# Reading side-chain swaps in a minibinder for a DNA repair methyltransferase

The starting design is an 82-residue minibinder set against a bacterial methylated-DNA--protein-cysteine methyltransferase.

Target: MSAIYDSPIGPLTLASDGKALIQVEFEGGRYPLSQYELGNDKIIDQARRELDLYFAGKLRDFKVKVAPQGTEFQRKAWAALQTIPYGETRSYAQQAKAIGSPKATRAIGAANGRNPIPVIIPCHRVIGANGSLTGFGGGMERKQILLELEQGGNLLARAS

Starting design: MRKYEINVIAAETLSGRWRAMSAVLSDERRRIPRRLVDPRYVVGLSDHVAFYMVVGDTREDAARKAFAVADRTVARLRAAAQ

In silico complex, binder last:
Amino acid sequence: MSAIYDSPIGPLTLASDGKALIQVEFEGGRYPLSQYELGNDKIIDQARRELDLYFAGKLRDFKVKVAPQGTEFQRKAWAALQTIPYGETRSYAQQAKAIGSPKATRAIGAANGRNPIPVIIPCHRVIGANGSLTGFGGGMERKQILLELEQGGNLLARAS
Amino acid sequence: MRKYEINVIAAETLSGRWRAMSAVLSDERRRIPRRLVDPRYVVGLSDHVAFYMVVGDTREDAARKAFAVADRTVARLRAAAQ
């Protein structure tokens, strides 16, 4: 199943195999989703609810099950991303070290850029040692928005 | 009374202007009908959240505009609940 979620950072196509979320794609993304039947399932419904709360600043940890497809190295890289807490960042070198491949910094960057489930698998939380935001598959502007959201956002609208 | 909440973030665009996003959240007992959101700024709407995006010349300007749209939406939601 696949469906469009109208996120504040642009449309996201969500794809599920019925048991887990398998893909999230930005508008104009790298991975075509035409092979999936249009519609929601329980996984997509959960993902929508959690994304609503995440973008509203009310969710720190996604509970929706994810099953990203890729090589063993890619899956290790993406699993390491999932250990980075909300509001924190790591360097590419730190991620490479975490998977036992401390010299694989360029390969880690490539794996992160091919993350099939961005936002939910938090590749935006890995930044260059100098603070560079390059390497995010959704573009630097989207990466900046996600990072600012997670840093607590602007406090101008706390009252209600 | 926490029937509705507002949250705002802002980020600088590549052109040096500012973009702010605001969210109006309702509790589980209250839906946000599309007719009460501002169609000029809405970028996402579900049963319990409306997202707005606005542009401004400074971070403060963008954030205040995004908050103002959300605040007016909350006022409309409260009035409709009367």

The binder meets the target mainly through its strands. Its Met21, Val43 and Phe51 gather around target Pro8, while Ala23, Leu25 and Phe51 cover target Ala56. Binder Ser46 hydrogen-bonds to target Asp52, and binder Glu5 and Arg19 form salt bridges with target Lys58 and Glu141, respectively.

All structures and outcomes here are computed, and only experiments could confirm them. Each trial changes the reference, the best design so far. Swaps always name binder residues.

## Trial 1: Arg59Gln

Problem: What happens to binding when Arg59Gln is introduced?

Solution: Predicted binding rises sharply, and this becomes the reference. In the binder's helix, Arg59 has no lasting target contact, whereas Gln59 rests against target Leu155. A shorter, uncharged side chain plausibly suits that hydrophobic neighbour. Elsewhere, binder Ile9 gains target Gly152, binder Leu14 reaches target Gln144, and binder Arg19 switches its salt bridge to target Glu148.

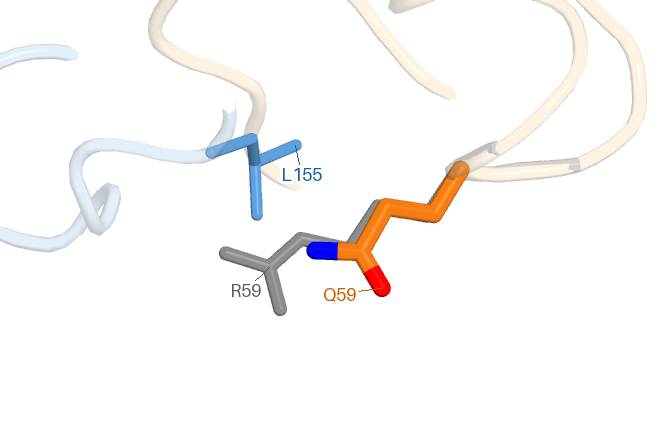
Arg59Gln beside target Leu155, with the old binder laid onto the new pose, the old side chain gray, the new one orange and the target blue. Only one of the repeated predictions is pictured each time, with dashes for its possible hydrogen bonds; the text follows the consensus of the predictions, so the two can differ.

## Trial 2: Asn7Tyr + Val8Met

Problem: How does Asn7Tyr + Val8Met rate as a modification?

Solution: Very harmful, the prediction says, so the reference stays. In the first strand, Asn7 hydrogen-bonds to target Asn154 and the backbone of Ala56, while Val8 pairs backbones with target Leu155 and Leu156. The variant cannot be placed reliably. Larger side chains may disrupt this close fit, though neither swap can be blamed alone.

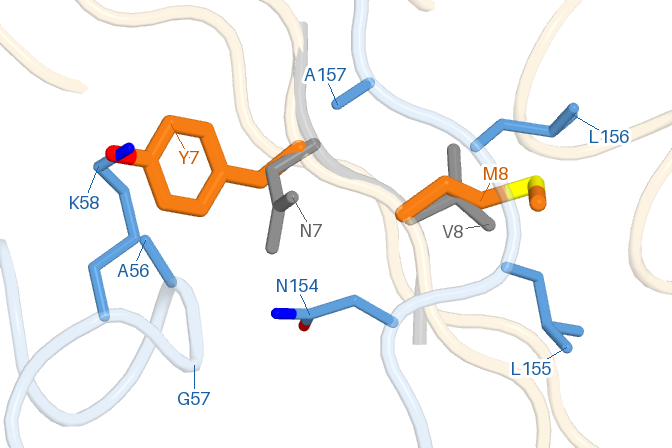
Asn7Tyr + Val8Met laid onto the earlier pose, near target Ala56, Asn154, Leu155 and Leu156.

## Trial 3: Glu12Met + Arg78Tyr

Problem: Does Glu12Met + Arg78Tyr make the binder stick better?

Solution: No, predicted binding worsens, and the pair is dropped. First-strand Glu12 only grazes target Glu148, while Met12 lies against both Ile145 and Glu148. In the helix, Tyr78, like arginine, hydrogen-bonds to target Ser160. Binder Ile9 loses target Gly152, but the contacts offer no clear explanation.

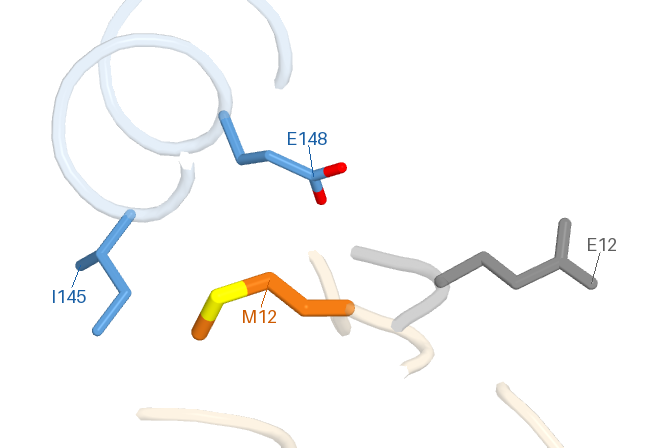
Glu12Met near target Ile145 and Glu148, with the old binder laid onto the new pose.

## Trial 4: Ile9Thr + Glu12Gln

Problem: Does Ile9Thr + Glu12Gln favour binding or disfavour it?

Solution: The prediction favours it, and both swaps join the reference. In the first strand, Ile9 touches target Gly57, Leu149 and Gly152, whereas the smaller, polar Thr9 meets Asn154. Gln12 still just brushes target Glu148, but removing a negative charge may ease repulsion. Either swap could be responsible.

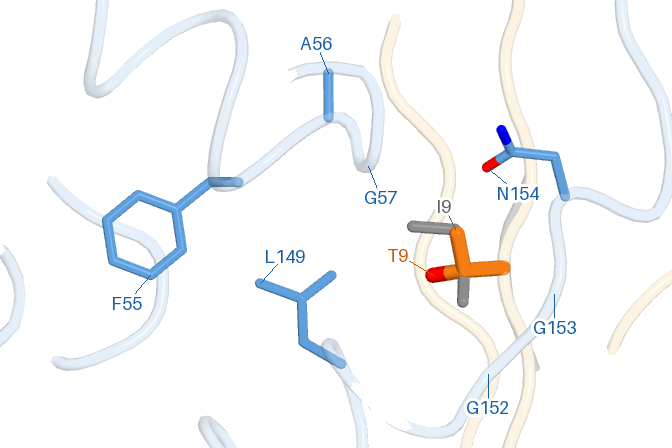
Ile9Thr among target Gly57, Leu149, Gly152 and Asn154.

## Trial 5: Val8Leu + Ala10Pro

Problem: Suppose Val8Leu + Ala10Pro goes in. How does binding respond?

Solution: Predicted binding falls steeply, and the reference stands. Leu8 loses valine's pairing with target Leu155 and Leu156, while Pro10, like alanine, hardly reaches the target. Binder Tyr4 and Ile6 also lose their backbone bonds to target Ser160 and Arg158. Proline lacks a backbone NH and leucine favours strands less than valine, so either may unsettle the pairing.

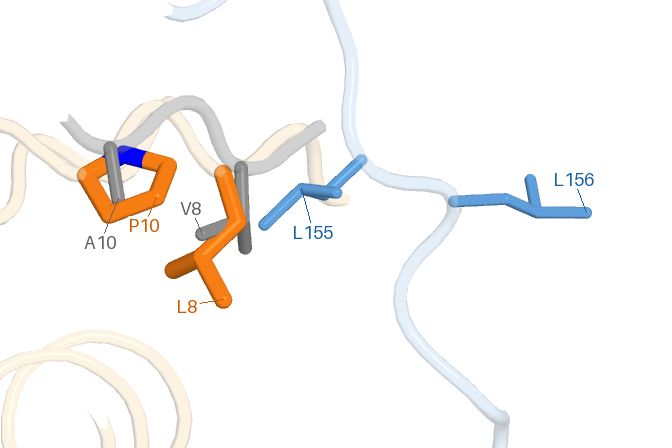
Val8Leu + Ala10Pro with target Leu155 and Leu156.

## Trial 6: Leu14Pro + Met53Glu

Problem: How would you rate Leu14Pro + Met53Glu?

Solution: Most likely harmful to predicted binding, so it is not kept. Loop residue 14 still touches target Gln144. In the fourth strand, Glu53 loses methionine's light contact with target Pro8 and Ile145, and binder Phe67 also leaves target Arg158. A charge may suit that nonpolar patch poorly, or proline may strain the loop.

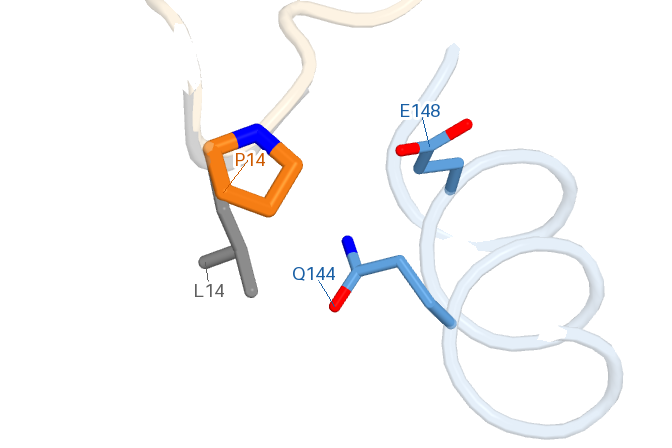
Leu14Pro near target Gln144 and Glu148.

## Trial 7: Arg29Asp

Problem: Is the binder's grip any better with Arg29Asp?

Solution: No, predicted binding stays roughly level, and the reference is unchanged. Neither residue at this loop position holds a target contact, which probably explains why reversing the charge matters little.

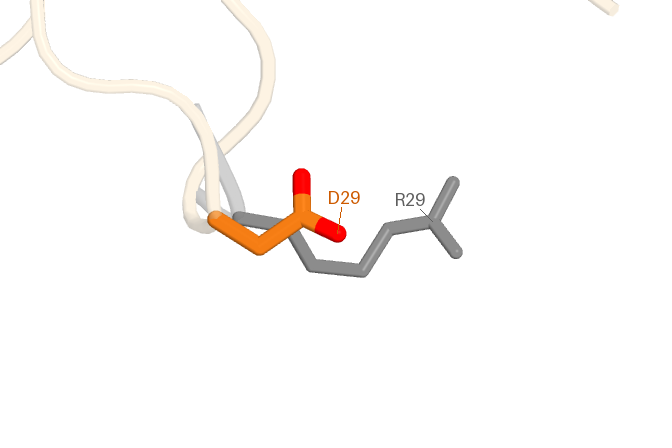
Arg29Asp, with no target residue close enough to be drawn.

## Trial 8: Lys3Arg + Ser46Thr

Problem: Does Lys3Arg + Ser46Thr work for binding or against it?

Solution: For it, by prediction, and this becomes the reference. First-strand Arg3 keeps lysine's backbone bond to target Ser160. In a loop, Thr46 retains serine's hydrogen bond to target Asp52 and now nestles against Tyr5 and Asp52, although binder Leu45 loses a backbone pairing with target Asp6. Threonine's extra methyl is a plausible source of the gain, but it is not tested alone.

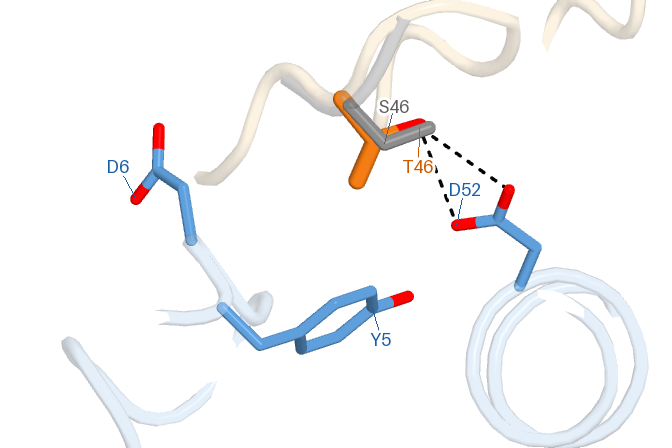
Ser46Thr beside target Tyr5, Asp6 and Asp52.

## Trial 9: Val8Tyr + Leu14His

Problem: What becomes of binding with Val8Tyr + Leu14His?

Solution: It is predicted to decrease, so the reference stays. Tyr8 touches target Leu155 but loses valine's backbone pairing, and binder Gln59 and Phe67 lose target Leu155 and Leu156, respectively. His14 adds a hydrogen bond to target Gln144. The bulky ring at position 8 may prise the strands apart.

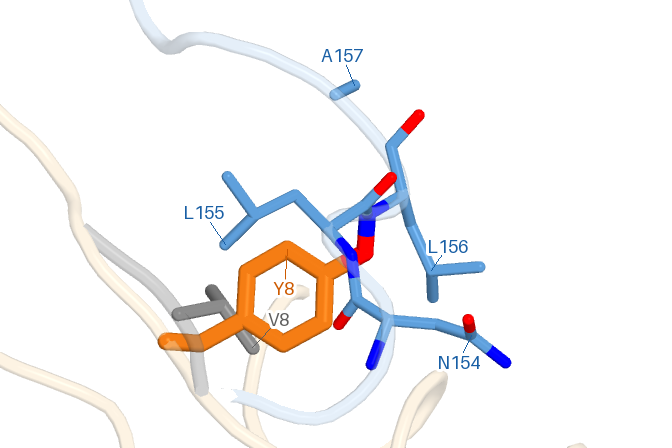
Val8Tyr beside target Asn154, Leu155, Leu156 and Ala157.

## Trial 10: Arg3His + Leu14His

Problem: Rate Arg3His + Leu14His as a change to the binder.

Solution: Most likely neutral for predicted binding, and not carried forward. His3 preserves the backbone bond to target Ser160, which needs no particular side chain, and His14 touches target Gln144 as leucine does. This tolerance points toward Val8Tyr as the trouble in trial 9.

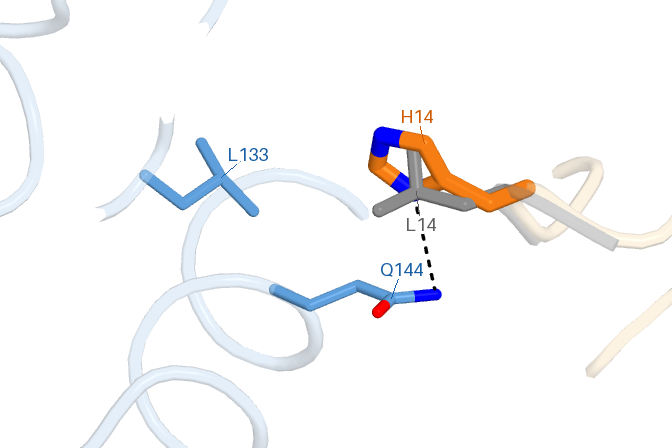
Leu14His near target Leu133 and Gln144.

## Trial 11: Met21Phe + Thr46Gly

Problem: Does Met21Phe + Thr46Gly help the binder hold on?

Solution: No, predicted binding is far worse, and the pair is discarded. In the second strand, Phe21 keeps target Pro8 and adds Ile145. Gly46 gives up threonine's contacts with target Tyr5 and Asp52, and binder Arg34 loses its salt bridge to target Asp6. Stripping the loop's anchor is a likely cause, though phenylalanine's bulk may contribute.

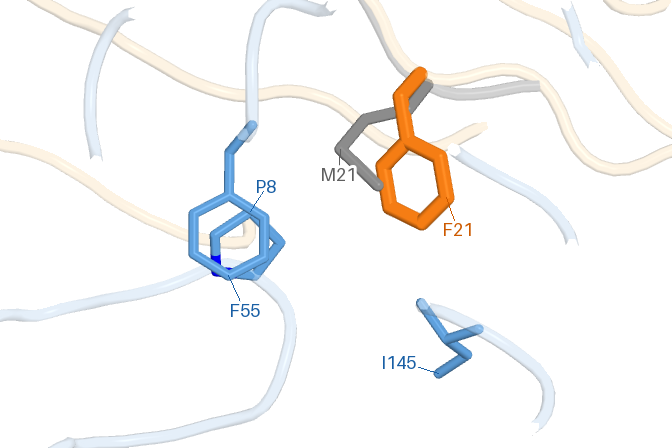
Met21Phe among target Pro8, Phe55 and Ile145.

## Trial 12: Arg34His + Arg78Lys

Problem: Is binding favoured or disfavoured by Arg34His + Arg78Lys?

Solution: Neither, the prediction suggests, so the reference holds. In its loop, His34 loses the salt bridge to target Asp6. Lys78 keeps arginine's hydrogen bond to target Ser160, which binder Arg2 now also touches. The bridge appears dispensable here.

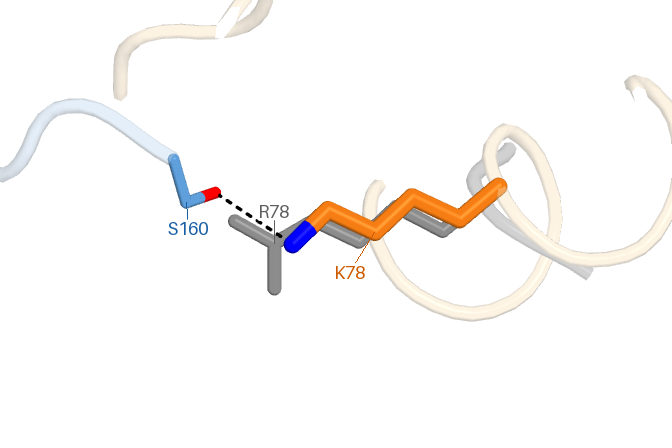
Arg78Lys beside target Ser160.

## Trial 13: Gly44Asn

Problem: What happens to binding once Gly44Asn is made?

Solution: Predicted binding drops sharply, and glycine stays. In the third strand, Gly44 skims target Asp6 and Ser7, and with asparagine no dependable pose emerges. There may be no room for this side chain, or the backbone may need a shape that glycine adopts more easily.

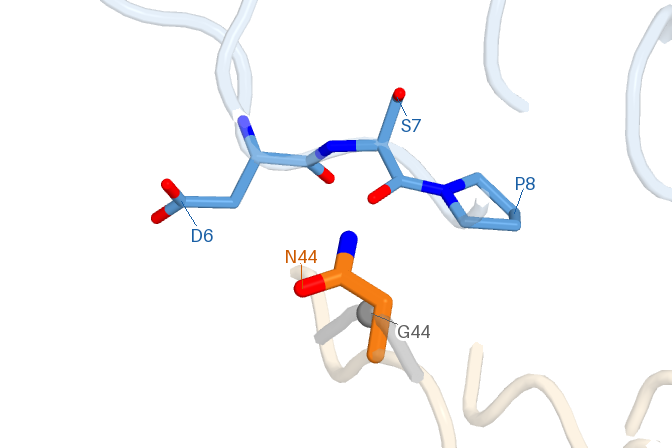
Gly44Asn near target Asp6, Ser7 and Pro8.

## Trial 14: Ala23Glu

Problem: What rating does Ala23Glu earn?

Solution: Strongly harmful, as predicted, so alanine stays. Second-strand Ala23 sits against target Ala56, while the variant has no trustworthy placement. Glutamate probably forces both bulk and charge into a snug, nonpolar contact.

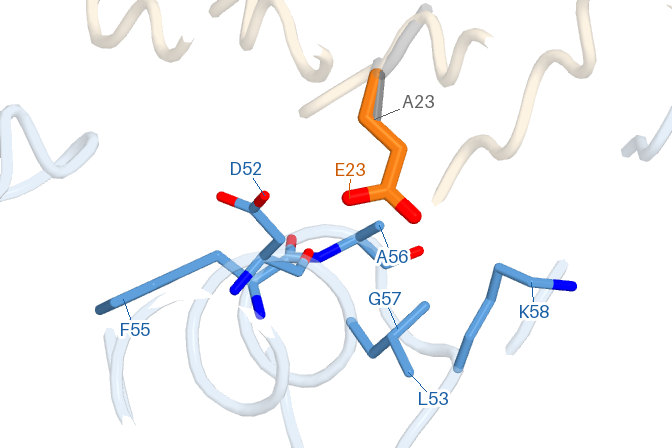
Ala23Glu laid onto the earlier pose, near target Asp52, Phe55 and Ala56.

## Trial 15: Arg34Glu + Leu45Met

Problem: Would Arg34Glu + Leu45Met make the binder cling more tightly?

Solution: No, binding is expected to weaken, and the reference remains. Glu34 loses the salt bridge to target Asp6, while third-strand Met45 gains a backbone pairing with that residue. Since losing the bridge is tolerated in trial 12, repulsion between the acids is a better guess, though methionine may share the blame.

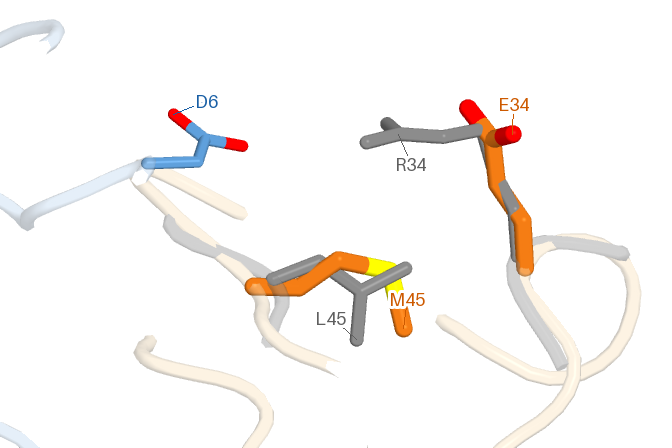
Arg34Glu + Leu45Met around target Asp6.

## Trial 16: Val49His

Problem: Does Val49His favour or disfavour binding?

Solution: The prediction strongly disfavours it, so valine stays. Fourth-strand Val49 leans on target Asp52, and histidine keeps that contact while adding a hydrogen bond. The contacts do not explain the loss, though a larger polar ring may fit poorly where compact valine sits.

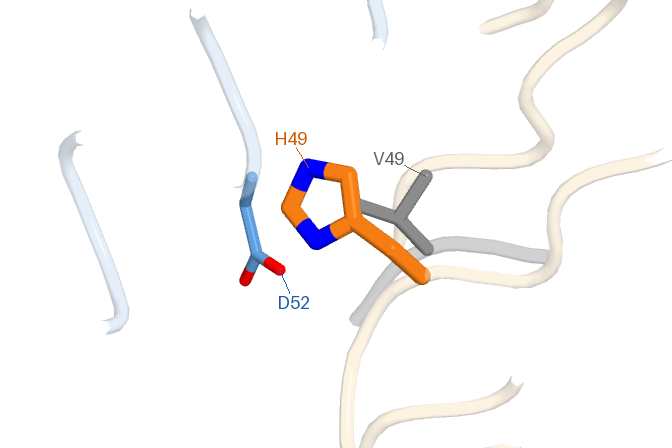
Val49His beside target Asp52.

## Trial 17: Phe67Glu + Arg78Gln

Problem: Where does binding go with Phe67Glu + Arg78Gln?

Solution: Predicted binding stays about the same, as does the reference. In the helix, Phe67 lies against target Leu156 and Arg158, while Glu67 keeps Leu156 and forms a salt bridge with Arg158. Gln78 loses the hydrogen bond to target Ser160. The gain and loss may cancel, or both may be minor.

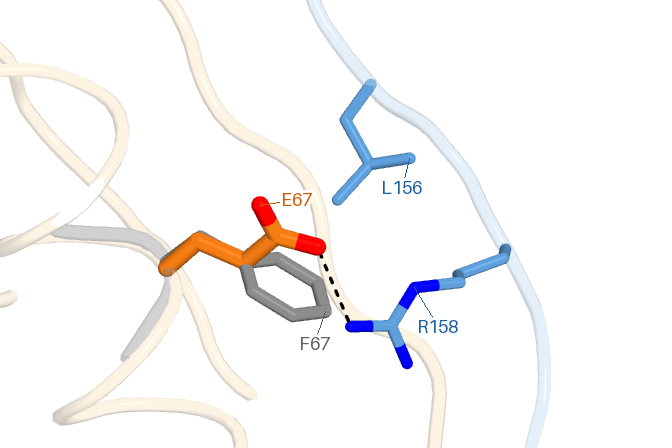
Phe67Glu near target Leu156 and Arg158.

## Trial 18: Arg2Ser + Leu25Met

Problem: How should Arg2Ser + Leu25Met be rated?

Solution: Most likely neutral in predicted binding, and not adopted. Near the binder's start, Ser2 loosens arginine's contact with target Ala159. Second-strand Met25 covers target Ala56 and Lys58 as leucine does, suggesting that a similar hydrophobic side chain serves.

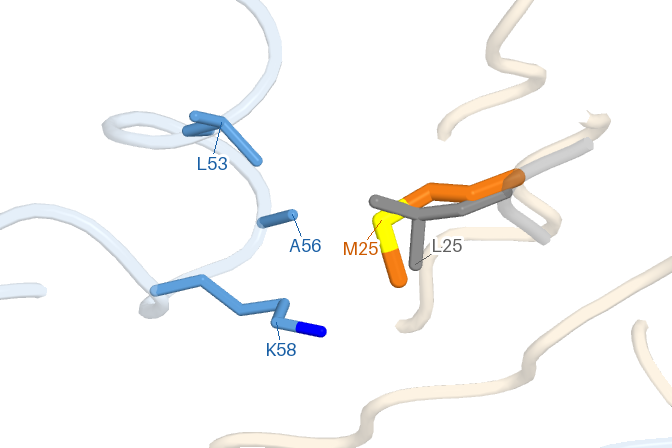
Leu25Met near target Leu53, Ala56 and Lys58.

## The resulting design

The overall best comes from trial 8 and carries Lys3Arg + Ile9Thr + Glu12Gln + Ser46Thr + Arg59Gln. Its predicted binding is far better than the start's, and its interface is modelled with confidence.

Final design: MRRYEINVTAAQTLSGRWRAMSAVLSDERRRIPRRLVDPRYVVGLTDHVAFYMVVGDTQEDAARKAFAVADRTVARLRAAAQ

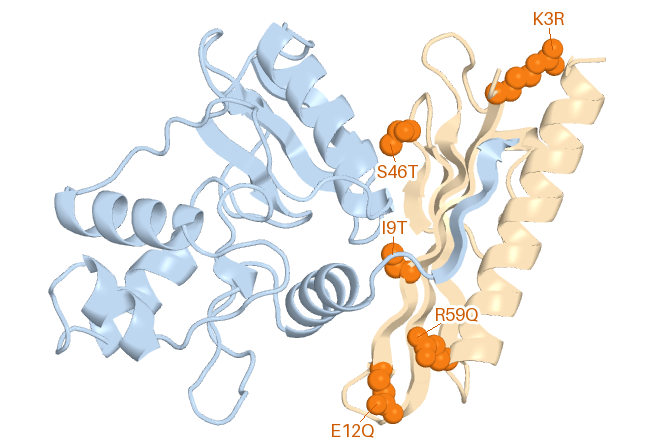
The whole final complex, with the target pale blue, the binder pale orange and side chains that differ from the start as orange spheres.

## What this target wants

The predictions favour a first strand that pairs its backbone with target Leu155 through Ser160, using binder positions 3, 4, 6 and 8. Valine suits position 8, as every variant replacing it fares worse, though always alongside another swap. Uncharged Gln59 beside target Leu155 gives the clearest gain, and polar, uncharged Thr9 and Gln12 are favoured as a pair.

Around target Pro8, Asp52 and Ala56, the favoured binder keeps hydrophobic Met21 and Phe51, tiny Ala23 and Gly44, and compact Val49. Thr46 offers target Asp52 a hydroxyl while resting against Tyr5. Binder positions 2, 3, 14, 25, 29, 67 and 78 appear more tolerant.

The predictions warn against bulk or charge at the close contacts, disruption of the paired strand, and probably an acid facing target Asp6. An added hydrogen bond alone does not guarantee better predicted binding.